User: Which surface of the target, a peptidase M15B domain-containing protein, does this 77-residue minibinder cover?

Target: MRLRHHLAEDVLRGSGIRWRSTGRCSDRTITSCTSFENVRWGTIKGLVGFAESSGCEITVTGGTERGHASGPFSHWKGYKLDISPSACVDRAIKRYPSAGVRSDGARLYRSPDGTLFAREKDHWDITFR

Starting binder: DIERLRQRFRRLAERLAARAVTPEQIEDAVEQIQGLYDGFVALLAAETDPGKRRTILEAISDLRPIANRVFEVGLKQ

Predicted complex (target, then binder):
Amino acid sequence: MRLRHHLAEDVLRGSGIRWRSTGRCSDRTITSCTSFENVRWGTIKGLVGFAESSGCEITVTGGTERGHASGPFSHWKGYKLDISPSACVDRAIKRYPSAGVRSDGARLYRSPDGTLFAREKDHWDITFR
Amino acid sequence: DIERLRQRFRRLAERLAARAVTPEQIEDAVEQIQGLYDGFVALLAAETDPGKRRTILEAISDLRPIANRVFEVGLKQ
């Protein structure tokens, strides 16, 4: 099941999750926008679950917009969200088992439900299955 | 067209207020909410009369609390 941007945004807002765009926009065809258009329900539910279990303030900085790597579980296909790092978020994710290091140096962590967290330069890239 | 959409909205709202929703019913409810949202947005895009536009905007605003209830139940699954 796939969501319209505004309805996905409503779910996130109702759960206390913020989002932010460098371009101050939500058009998924623009790289600097942050969009939830066509995001999977499971992806949104997964992020809400992480916010609840961690107790952390969450800010989404990347969704389904252009400018991310292609692939079967990509941002564009609605499987990934990027969030801002913080002391709370970093600590919460690092309690999960390490899943190694990606070829670009990103450290990986995997939660019990299979969610994959990759620590990238300026954010956590999260893949929800 | 707006009256048909509003009638569908009322039926959905009454059903959701009356009983607990199963996991399977959550997906259907989310799809119905998205259909209503899309329908109202399409009507708003085509409407130029200020009074009718206000009525459509009110319908969209009224949809939000019901959508929030459905999402809250769905998030617990």

Expert: It covers the target's N-terminal loop and neighbouring helices, where hydrophobic Leu7, Val11 and Trp41 lie among charged residues such as Arg4 and Asp10. The binder meets this patch with its second and third helices. All structures and binding effects here come from computational prediction, not laboratory measurement.

User: Does Phe71Leu improve binding to the target?

Expert: Yes, predicted binding improves greatly, making this mutant the best design so far. On helix 3, leucine touches the target's Val11 and Trp41, as phenylalanine does. The smaller side chain may let the helix settle differently, since binder Ala67 now reaches target Leu7 and binder Asn68 hydrogen-bonds to target Asp10.

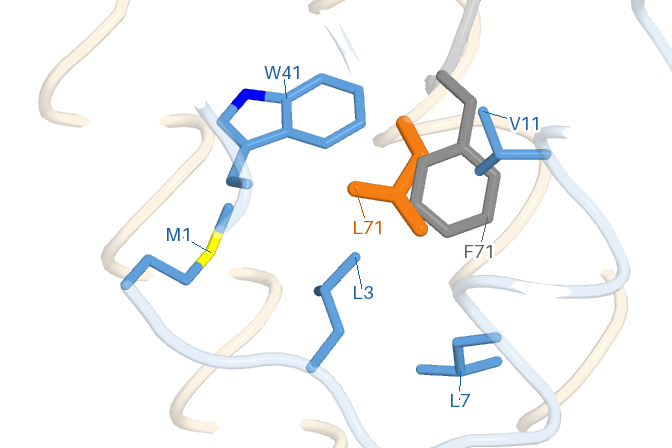
Phe71Leu, with the old side chain gray, the new one orange, and target residues including Val11 and Trp41 blue. These views use one predicted model apiece and draw its polar contacts as dashes; the description keeps to bonds found in a majority of the models.

User: Comment on whether adding Phe9Glu favours or disfavours binding.

Expert: It strongly disfavours binding in the prediction and is dropped. Phe9, on binder helix 1, has no stable target contact, yet the mutant cannot be placed reliably. Replacing an aromatic ring with a charge may disturb the binder's own fold.

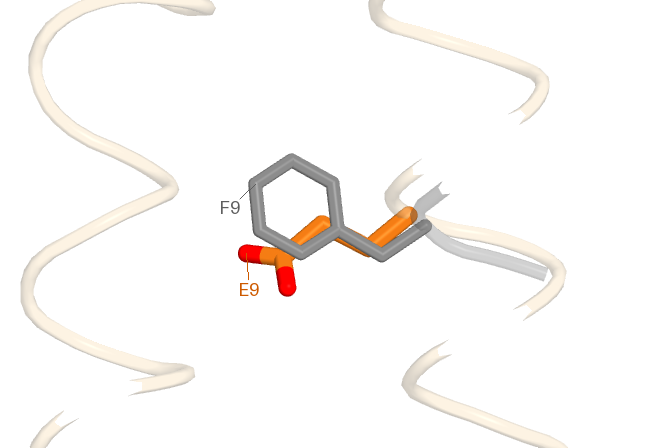
Phe9Glu laid onto the earlier pose, with no target residue near enough to draw.

User: Consider Asn68Glu. Does it raise, lower or preserve binding?

Expert: It lowers predicted binding sharply, so Asn68 stays. The helix 3 amide hydrogen-bonds to target Asp10, whereas glutamate puts a negative charge beside that acid, probably repelling it.

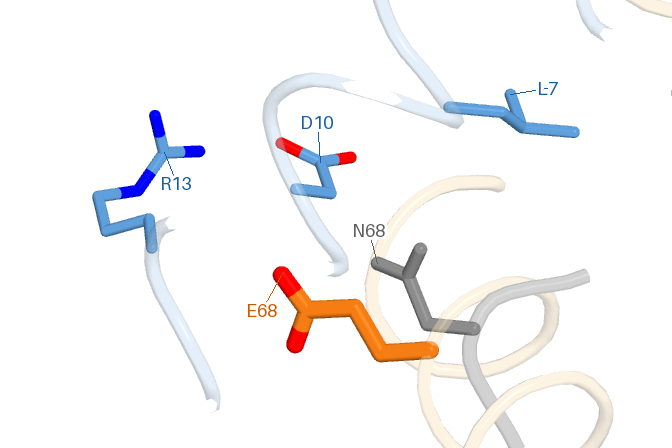
Asn68Glu with target Leu7, Asp10 and Arg13.

User: Does Leu71Ile improve binding?

Expert: No, modelled binding is much worse, and leucine remains. Isoleucine keeps target Val11 but exchanges Trp41 for Leu7, while binder Ala67 and Asn68 lose their contacts. Branching nearer the backbone may fit this spot poorly.

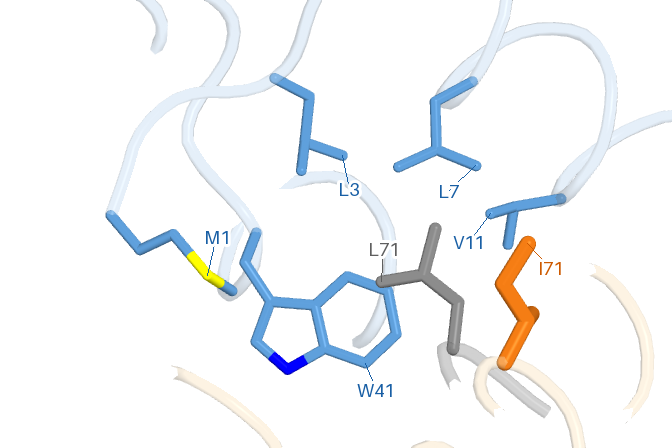
Leu71Ile with target Leu7, Val11 and Trp41.

User: Does Gly74Tyr favour or disfavour binding?

Expert: It is predicted to disfavour binding heavily, so glycine stays. On helix 3, glycine only grazes target Trp41 and Lys45. Tyrosine rests against target Met1 and Trp41, but binder Glu27 loses Met1 and binder Gln34 loses its hydrogen bond to the target's Arg2 backbone. The ring seems to displace existing contacts.

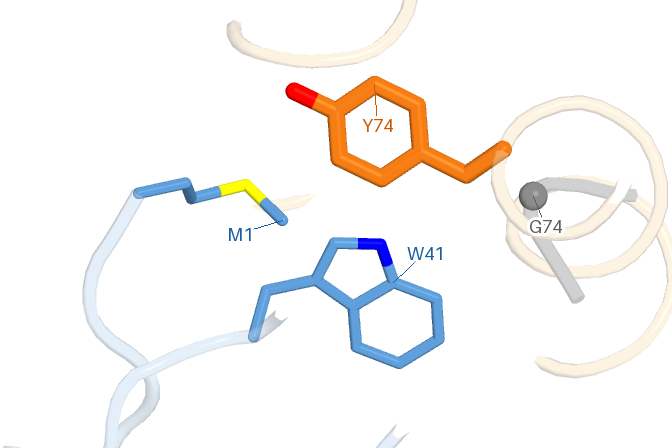
Gly74Tyr with target Met1 and Trp41.

User: Consider Glu27Leu, Glu31Lys and Gln34Asn together. Do they raise, lower or preserve binding?

Expert: They lower expected binding greatly and are discarded. Beforehand, these helix 2 residues face the target's loop: Glu27 lies against Met1, Glu31 brushes it, and Gln34 hydrogen-bonds to the backbone of Arg2 and Arg4. The mutant has no dependable placement. Asparagine may be too short for those bonds, but no single swap can be blamed.

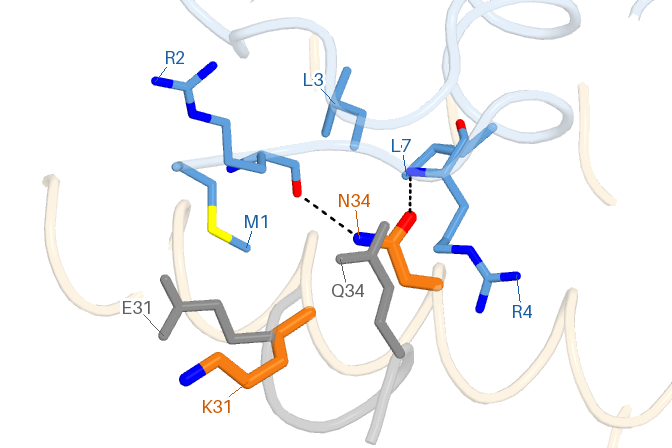
Gln34Asn and Glu31Lys with target Met1, Arg2 and Arg4.

User: Does Glu27Asp improve binding?

Expert: No, computed binding is far worse, so Glu27 stays. The shorter acid leaves target Met1 and hydrogen-bonds to target Trp41, while binder Ala67, Asn68 and Leu75 each lose an interaction. The new bond apparently cannot repay those losses.

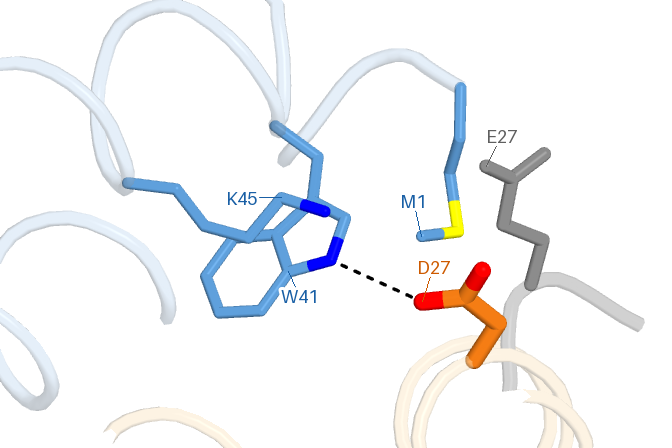
Glu27Asp with target Met1, Trp41 and Lys45.

User: Comment on whether Tyr37Ile, Ala67Tyr and Leu71Tyr together favour binding.

Expert: They strongly disfavour predicted binding, and none is kept. Binder Tyr37 has no stable contact at this stage, but Ala67 sits against target Leu7, and Leu71 against target Val11 and Trp41. The mutant finds no convincing position. Two tyrosines may overcrowd that face, though the swaps' separate effects are unknown.

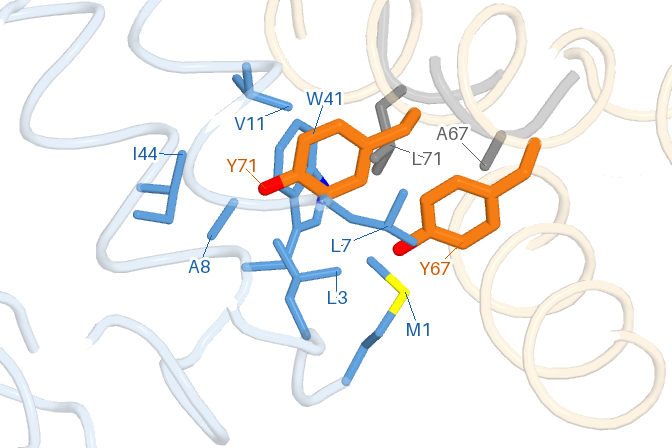
Leu71Tyr and Ala67Tyr laid onto the earlier pose, with target Leu7, Val11 and Trp41.

User: Consider Gln32Arg. What happens to binding?

Expert: Predicted binding rises greatly, and this becomes the best design so far. Neither side chain at this helix 2 position holds a target contact. Nearby, binder Gln34 gains packing with target Leu3, and binder Asp38 with target Arg4, but the contacts do not reveal how arginine helps.

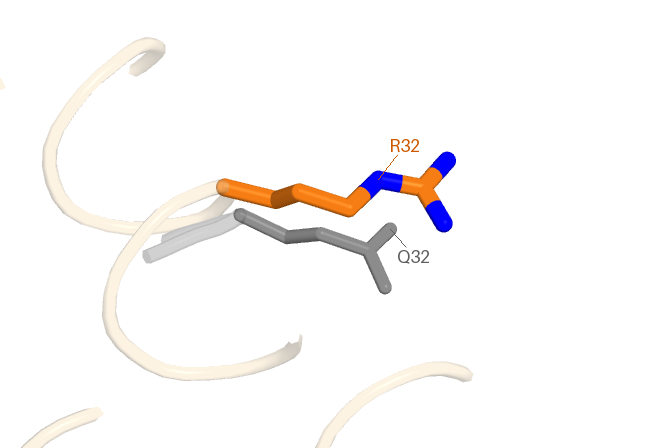
Gln32Arg, with no target residue close enough to show.

User: Does Gly74Phe improve binding?

Expert: No, it makes modelled binding much worse and is dropped. Like tyrosine, phenylalanine reaches target Met1 and Trp41 while other contacts go: here, binder Asn68's hydrogen bond to target Asp10 and binder Leu75's contact with target Val11. Both mutants suggest there is too little room for a ring.

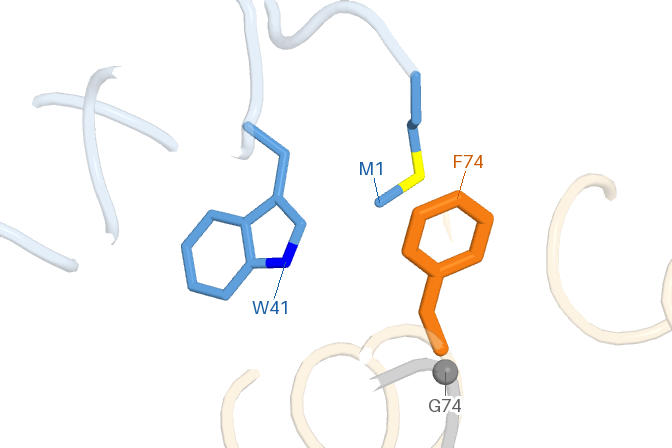
Gly74Phe, with the old binder laid onto the new pose, beside target Met1 and Trp41.

User: Do Glu24Ala, Pro65Arg and Lys76Arg together favour or disfavour binding?

Expert: They favour binding in the prediction, and all three join the best design so far. None of these positions touches the target steadily, before or after. Binder Tyr37 gains target Leu7, while binder Asn68 lets go of target Asp10. Removing proline could steady helix 3, but the gain cannot be assigned to one swap.

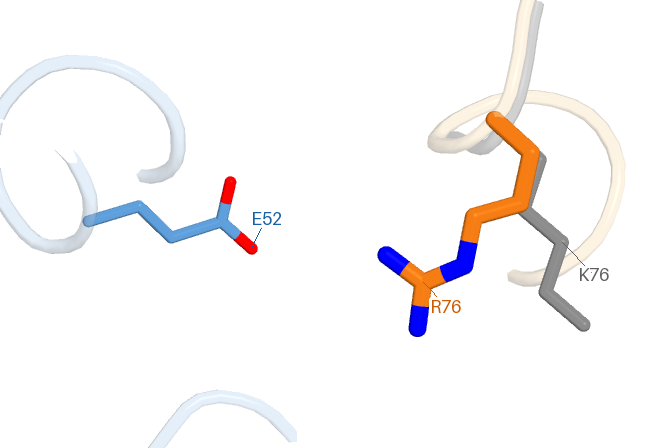
Lys76Arg with target Glu52.

User: Consider Glu31Tyr. Does it raise, lower or preserve binding?

Expert: It roughly preserves predicted binding and is not adopted. Glutamate lies against target Met1, whereas tyrosine finds no lasting partner, suggesting that this contact is dispensable.

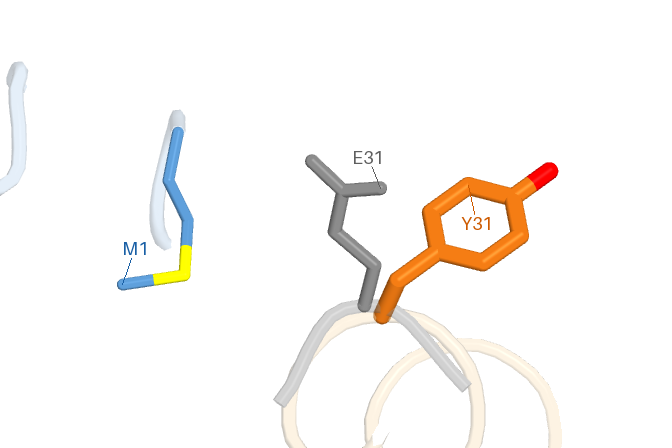
Glu31Tyr with target Met1.

User: Do Val30Arg, Gln34Trp and Asp38Val improve binding?

Expert: No, expected binding is far worse, and all are discarded. Binder Val30 touches target Met1, Gln34 bonds to the target's loop backbone, and Asp38 forms a salt bridge with target Arg4. The mutant has no reliable binding arrangement, plausibly because helix 2 gives up all this complementary chemistry at once.

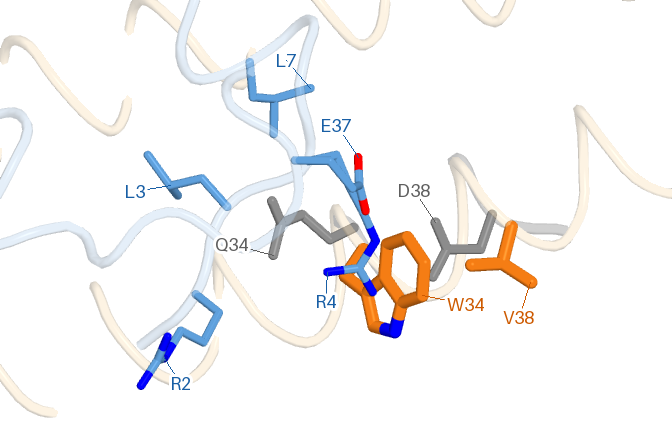
Gln34Trp and Asp38Val laid onto the earlier pose, with target Arg2, Leu3, Arg4 and Leu7.

User: Comment on whether Val30Ile, Ser61Ala and Leu71Phe favour or disfavour binding.

Expert: Together they are predicted to do neither, so the design stays unchanged. Isoleucine keeps target Met1, and binder position 61 still has no steady contact. Phenylalanine adds target Leu7 to leucine's partners, but binder Tyr37 and Ala67 lose it. Leucine's earlier advantage may depend on the surrounding sequence, or the companion swaps may compensate.

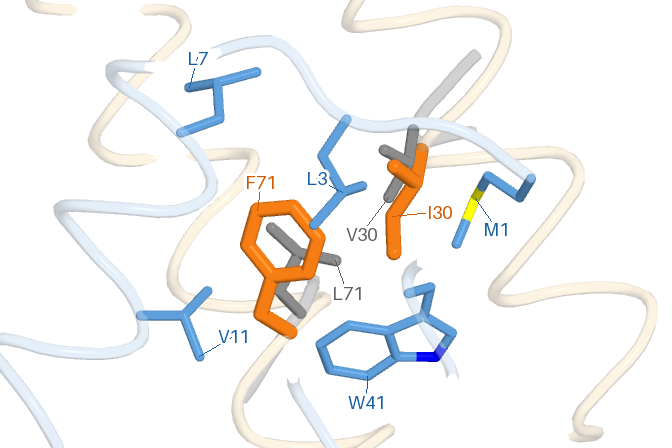
Leu71Phe and Val30Ile with target Met1, Leu7, Val11 and Trp41.

User: Consider Tyr37Gln. Does binding rise, fall or hold?

Expert: Computed binding falls, so tyrosine stays. On helix 2, it lies against target Arg4 and Leu7, whereas glutamine merely skims Arg4. Binder Gln34 and Asp38 also lose some packing, suggesting that the ring supports its neighbours.

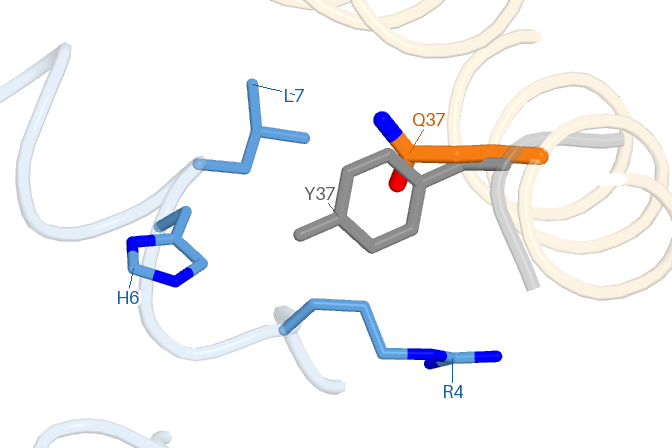
Tyr37Gln with target Arg4, His6 and Leu7.

User: Does Arg76Met improve binding?

Expert: No, it is predicted to be roughly neutral, and arginine remains. Neither residue, at the end of helix 3, engages the target consistently, which may explain the tolerance.

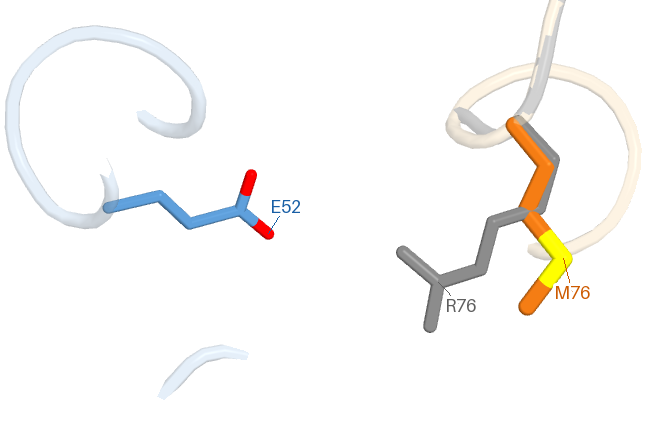
Arg76Met with target Glu52.

User: Which design is best overall?

Expert: The one carrying Glu24Ala, Gln32Arg, Pro65Arg, Phe71Leu and Lys76Arg, which is predicted to bind far better than the starting binder.

Final binder: DIERLRQRFRRLAERLAARAVTPAQIEDAVERIQGLYDGFVALLAAETDPGKRRTILEAISDLRRIANRVLEVGLRQ

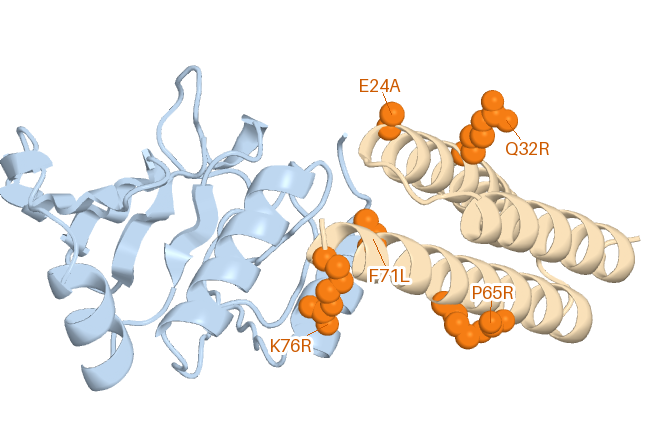
The final complex, with the target pale blue, the binder pale orange and the changed side chains as orange spheres.

User: What does this target want from a binder?

Expert: On binder helix 2, the predictions favour Glu27 and a hydrophobic residue at 30 against target Met1, Gln34 bonding to the target's loop backbone, aromatic Tyr37 over target Arg4 and Leu7, and acidic Asp38 paired with that arginine.

On helix 3, they favour small Ala67 against target Leu7, and hydrophobic Leu71 and Leu75 over target Val11 and Trp41, with binder Arg64 forming a salt bridge to target Asp10. Away from the interface, they favour arginine at binder position 32 and keeping Phe9.

They argue against glutamate at binder positions 9 and 68, aspartate at 27, glutamine at 37, isoleucine at 71 and aromatic rings at 74.